Researcher: The target is a Fis family transcriptional regulator from an unclassified Caballeronia.

Target sequence: MASHHDDFMAQARGVMADAYRCHARNQELSTRTRLRAAFESIYLLLLVIAGKDDSRLVPQDIDVNLIGDMLRVLRATPRDVDALIGLAQWLMQDETPETPPLSVAAALALVDRLRLFAAYHLRSS

Starting minibinder: MTRPLTPEERAFLRALVEVARREFLRRLERAPGGGYDPRERPQVREFMLENIDRQALAFVRAQRRR

In silico complex, binder last:
């Protein structure tokens, strides 16, 4: 029963991650919004992998240690880690957009790769 | 051929959608000012709620096909 509730919340977060992925694929949205959606999709997957019920509302602050630790678990390269952190930093800027650190296509490829590894990790962990 | 969901599956879907939508809205409310363009926020909200419904249904259907 307790693990059923934990599984349910993880499933809900997985659904959200997939919904954000669909959002990132929507070419009618701005590059900034699409990249934000890709980042949110990844971050939710990392929360699921970490087993953290972050009801403590982590979304207010990006947890850089979580990103590093969980990407290492998923065997992401140091380059992937740097790219994701750089994306997070870029997304925190409100003003004039600069060139993003990733194209939308590159971010979606990262989403898909990490989504696959997360699924394998959850089945075998 | 699309098969109807059982009453149990419909209840699960309803709960899943409700929780996922609530979590999304909470995250949207707490996003820092740099999270989204204020002018895109209504579109993001609307599209994400719709996407959540679709993905929840897809998830429930995929569970049947394991």

Modeller: All structures and binding changes here are computational predictions, not experimental observations.

Researcher: The first candidate has E40K, in the binder's second helix. How does it fare?

Modeller: It is a much poorer predicted binder. The binder's Glu40 hydrogen-bonds to the target's Ser30, including its backbone, and to Thr33. Lysine cannot accept those bonds, which may explain why no reliable complex emerges. The starting design remains the template, the best design so far.

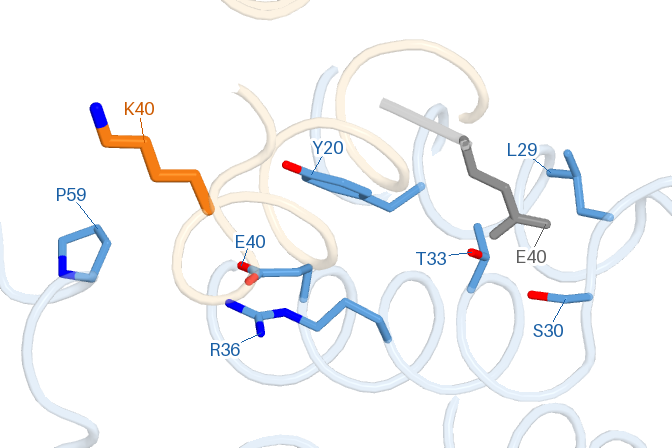
E40K overlaid on the template's pose near target Ser30 and Thr33, with the old side chain gray, the new one orange and target residues blue. Dashes in these pictures mark polar contacts in a single prediction; the text counts only contacts that most of the models share.

Researcher: What about I52M, further along that helix?

Modeller: That gives a poorer predicted binder. Ile52 only grazes the target's Val15 and Ala19, while methionine rests against both and Met16. However, the binder's Phe47 loses target Leu29 and its Phe59 loses Val15, so the longer side chain may gain locally at its neighbours' expense.

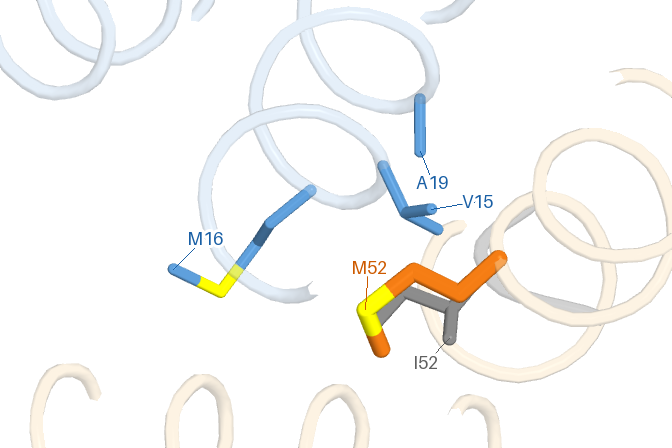
I52M with target Val15, Met16 and Ala19.

Researcher: And R30L, in the loop between the binder's helices?

Modeller: Predicted binding is about the same. Arg30 brushes the target's Gln60, and leucine brushes Val58 instead. Neither side chain seems to contribute much, and the template keeps arginine.

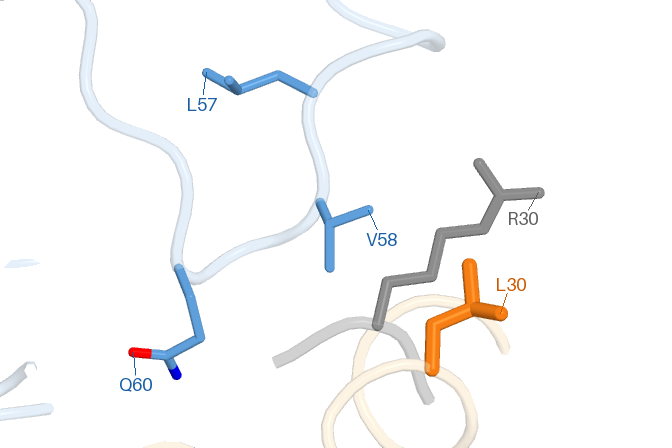
R30L with target Leu57, Val58 and Gln60.

Researcher: What does Q55A do in the second helix?

Modeller: It makes a better predicted binder and becomes the template. Gln55 lies against the target's Asp18, Ala19 and Cys22. Alanine trades these for Val15, which the binder's Ala56 now also touches. A small, helix-friendly residue plausibly lets this stretch settle onto that hydrophobic side chain.

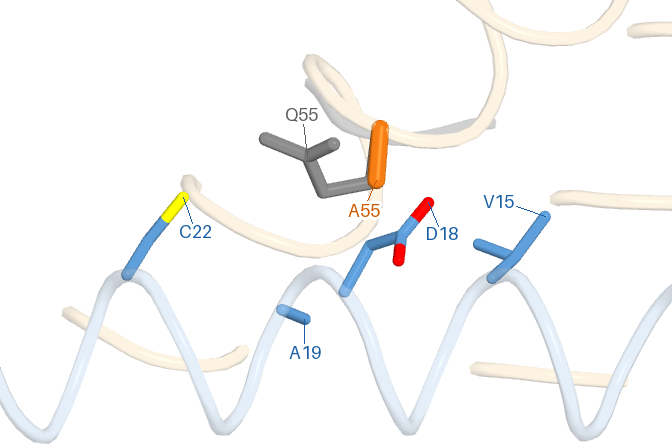
Q55A with target Val15, Asp18, Ala19 and Cys22.

Researcher: How about N51F, one turn earlier?

Modeller: This candidate is a far poorer predicted binder, with no dependable binding pose. Asn51 hydrogen-bonds to the backbone of target Ala19 and touches Ala19 and Cys22. Phenylalanine cannot make that bond, and its ring is probably too large for the space.

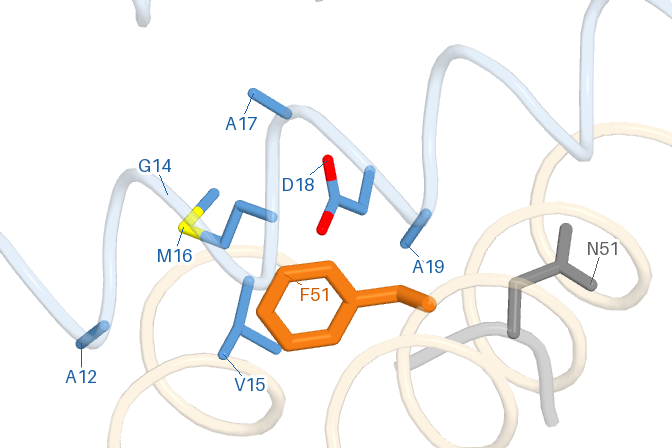
N51F overlaid on the template's pose, with target Val15, Met16, Asp18 and Ala19.

Researcher: What happens with Y36Q in the binder's loop?

Modeller: The result is a much poorer predicted binder. Tyr36 lies against the target's Thr33 and Arg36, and with glutamine the model finds no convincing complex. An aromatic ring offers a broad, flat surface for an arginine to rest on, which a flexible amide presumably cannot replace.

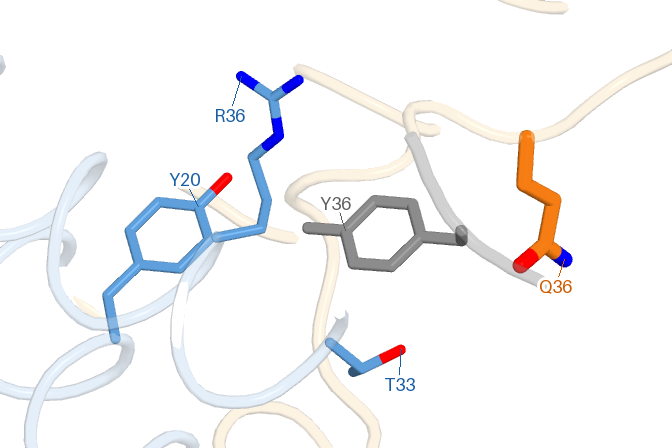
Y36Q overlaid on the template's pose, with target Tyr20, Thr33 and Arg36.

Researcher: And A56K, back in the second helix?

Modeller: It is a far poorer predicted binder. Ala56 touches the target's Val15, whereas the lysine version has no trustworthy pose. A long, charged side chain likely fits badly where a methyl group meets a hydrophobic surface.

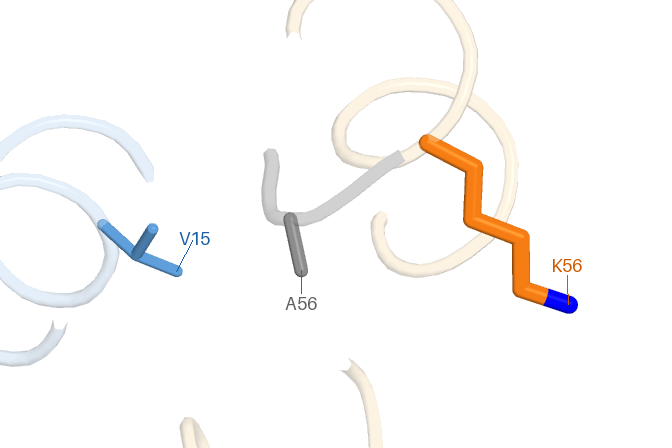
A56K overlaid on the template's pose, with target Val15.

Researcher: How does Q43M, near the start of that helix, compare?

Modeller: It is neither a better nor a poorer predicted binder. Methionine makes fuller contact with the target's Leu29 than Gln43 does. Elsewhere, binder Glu23 gains a salt bridge to target Arg13, while binder Asn51 loses target Cys22. These changes may offset each other, and the template stays.

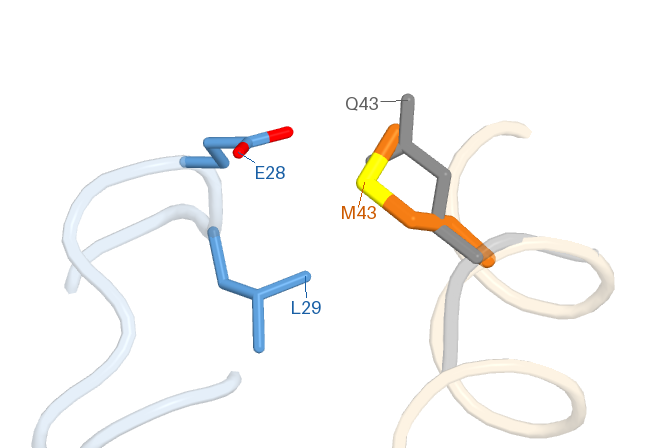
Q43M with target Glu28 and Leu29.

Researcher: What about I52F?

Modeller: Phenylalanine makes a much poorer predicted binder, without a credible pose. In this template, Ile52 sits against the target's Ala19. Taken with the methionine result, this suggests that the site suits a compact, branched side chain over a longer or bulkier one.

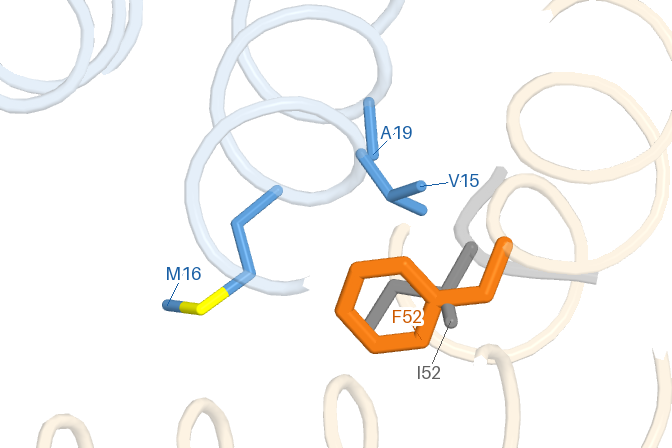
I52F with target Val15, Met16 and Ala19.

Researcher: And F47H, in the middle of the second helix?

Modeller: This is a better predicted binder, and the new template. Phe47 contacts the target's His23, Asn26 and Leu29. Histidine gives up Leu29 but keeps the other two and hydrogen-bonds to His23, so a polar ring seems to suit these polar neighbours. Other contacts shift too: binder Val19 and Glu23 reach target Leu57, binder Arg26 comes near the like-charged target Arg56, and binder Asn51 and Ala56 lose target Cys22 and Val15, respectively. The new bond may therefore be only part of the explanation.

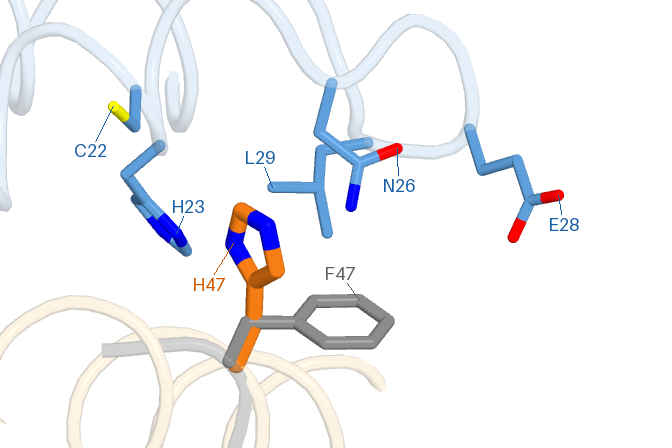
F47H with target His23, Asn26 and Leu29.

Researcher: What does L16A do in the binder's first helix?

Modeller: It leaves predicted binding essentially unchanged. Leu16 covers the target's Phe8, Gln11 and Ala12, while alanine keeps only Phe8. Binder Ala20 also loses target Met16, but gains elsewhere may compensate, including a backbone hydrogen bond between binder Gly34 and target Gln93. The template retains leucine.

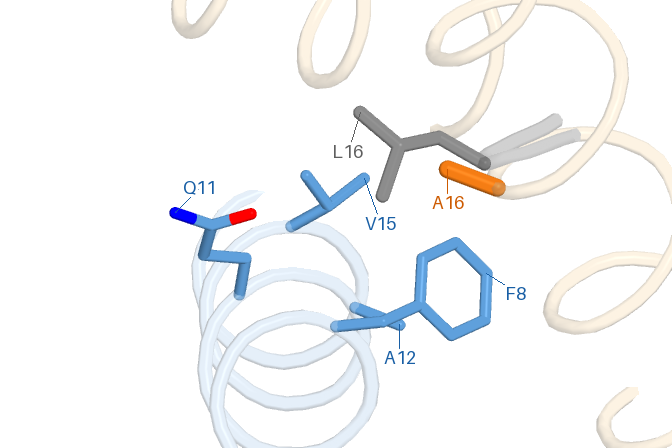
L16A with target Phe8, Gln11, Ala12 and Val15.

Researcher: How does Q43R fare?

Modeller: Arginine gives a better predicted binder and joins the template. Like glutamine, it rests on the target's Leu29. Binder Glu40 now also presses against target Leu29 and Thr33, and binder Leu16 reaches target Val15. Arginine may steady the region around Glu40, but its own contacts don't explain the gain, and no salt bridge to the nearby target Glu28 appears.

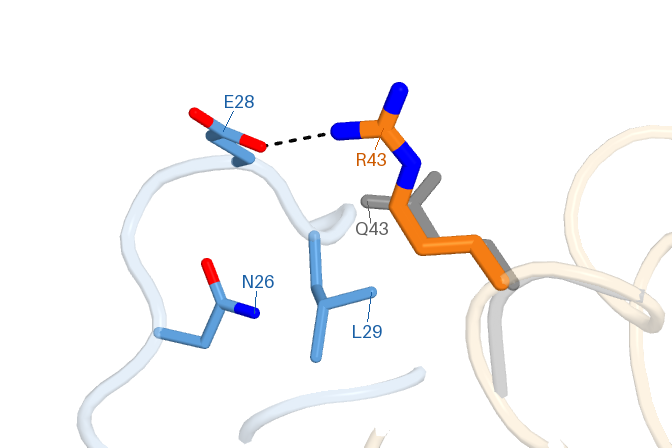
Q43R with target Asn26, Glu28 and Leu29.

Researcher: What about Y36R in the loop?

Modeller: It is a far poorer predicted binder, and no reliable pose emerges. Tyrosine's contacts with the target's Thr33 and Arg36 are at stake again. Besides removing the ring, this substitution would put a positive charge beside that target arginine, which is likely unfavourable.

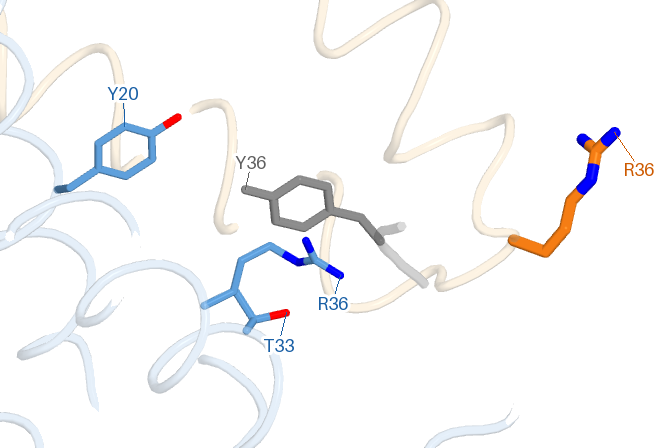
Y36R overlaid on the template's pose, with target Tyr20, Thr33 and Arg36.

Researcher: And Y36H at the same position?

Modeller: Histidine also makes a much poorer predicted binder. It keeps the target's Arg36 but loses Thr33. In the binder's first helix, Val19 swaps target Leu57 for Met9, Glu23 loses Leu57, and Ala20 loses Met16. A ring alone appears insufficient, and tyrosine's greater reach may help hold the whole binder in place.

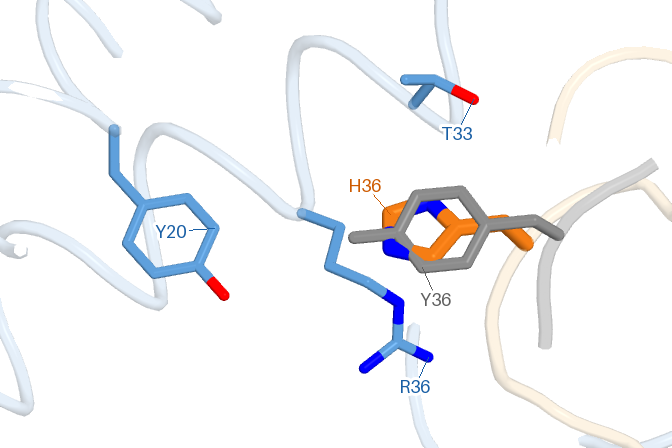
Y36H with target Tyr20, Thr33 and Arg36.

Researcher: How does F12R, early in the first helix, turn out?

Modeller: It is about as good a predicted binder as the template, which stays. Phe12 lies against the target's Phe8, whereas arginine hydrogen-bonds to Gln11, and binder Leu16 loses target Val15. This end of the interface seems able to exchange a hydrophobic contact for a polar one.

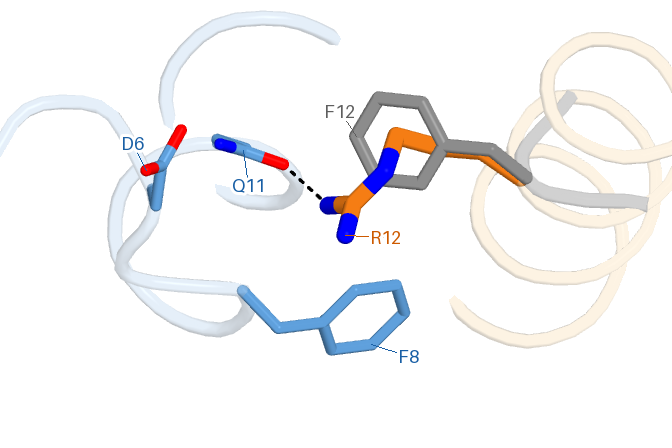
F12R with target Asp6, Phe8 and Gln11.

Researcher: What about V44Q in the second helix?

Modeller: That candidate is a far poorer predicted binder. Val44 nestles against the target's His23, and glutamine leaves the model without a convincing complex. A longer, polar side chain probably crowds the site or buries an amide without partners.

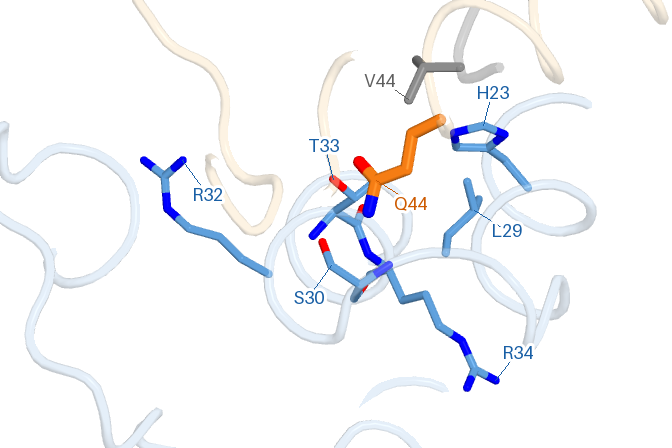
V44Q overlaid on the template's pose, with target His23, Leu29 and Thr33.

Researcher: And E40W?

Modeller: Tryptophan yields a much poorer predicted binder, with no dependable pose. The binder's Glu40 fits against the target's Leu29, Ser30 and Thr33 and hydrogen-bonds to the latter two. Tryptophan is bulky and, like lysine, lacks the carboxylate, so both results point to a need for those hydrogen-bond acceptors.

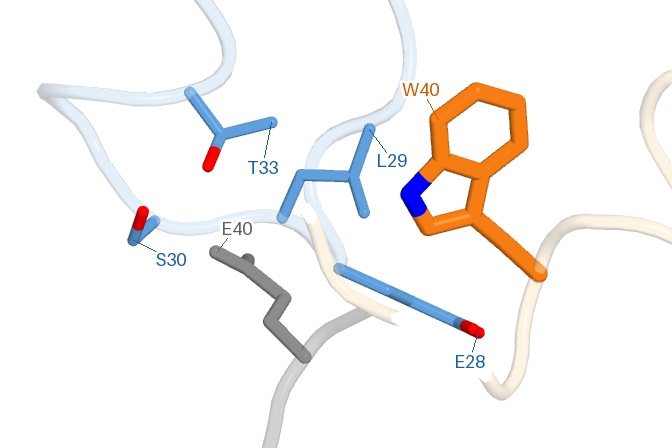
E40W overlaid on the template's pose, with target Leu29, Ser30 and Thr33.

Researcher: Which design comes out best overall?

Modeller: The template carrying Q55A, F47H and Q43R. It is a far better predicted binder than the starting design, and its interface is modelled with confidence.

Final sequence: MTRPLTPEERAFLRALVEVARREFLRRLERAPGGGYDPRERPRVREHMLENIDRAALAFVRAQRRR

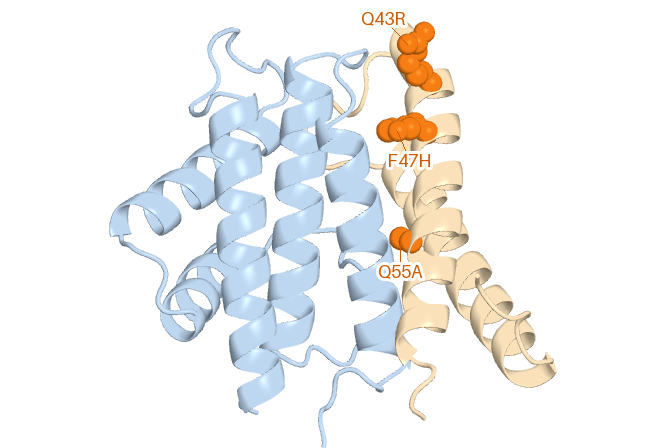
The final complex, with the target pale blue, the binder pale orange and side chains that differ from the start as orange spheres.

Researcher: What does this target want from a binder?

Modeller: The predictions favor glutamate at binder position 40, bonding to the target's Ser30 and Thr33, and tyrosine at 36, lying on target Thr33 and Arg36. Around the target's His23, Asn26 and Leu29, they favor a compact valine at 44, a hydrogen-bonding histidine at 47 and arginine at 43.

Along the target's Val15 and Ala19, they favor modest side chains: asparagine at 51 for its bond to the target backbone, isoleucine at 52, and alanine at 55 and 56.

The binder's first helix covers target Phe8, Met16 and Tyr20, and its Glu23 and Arg27 form salt bridges to target Arg56 and Glu40, though those pairs are untested by substitution. Binder positions 12, 16 and 30 each tolerate the one change tried.

The changes to avoid, on these predictions, are replacing the binder's Glu40 or Tyr36 and putting longer or bulkier side chains at 44, 51, 52 or 56.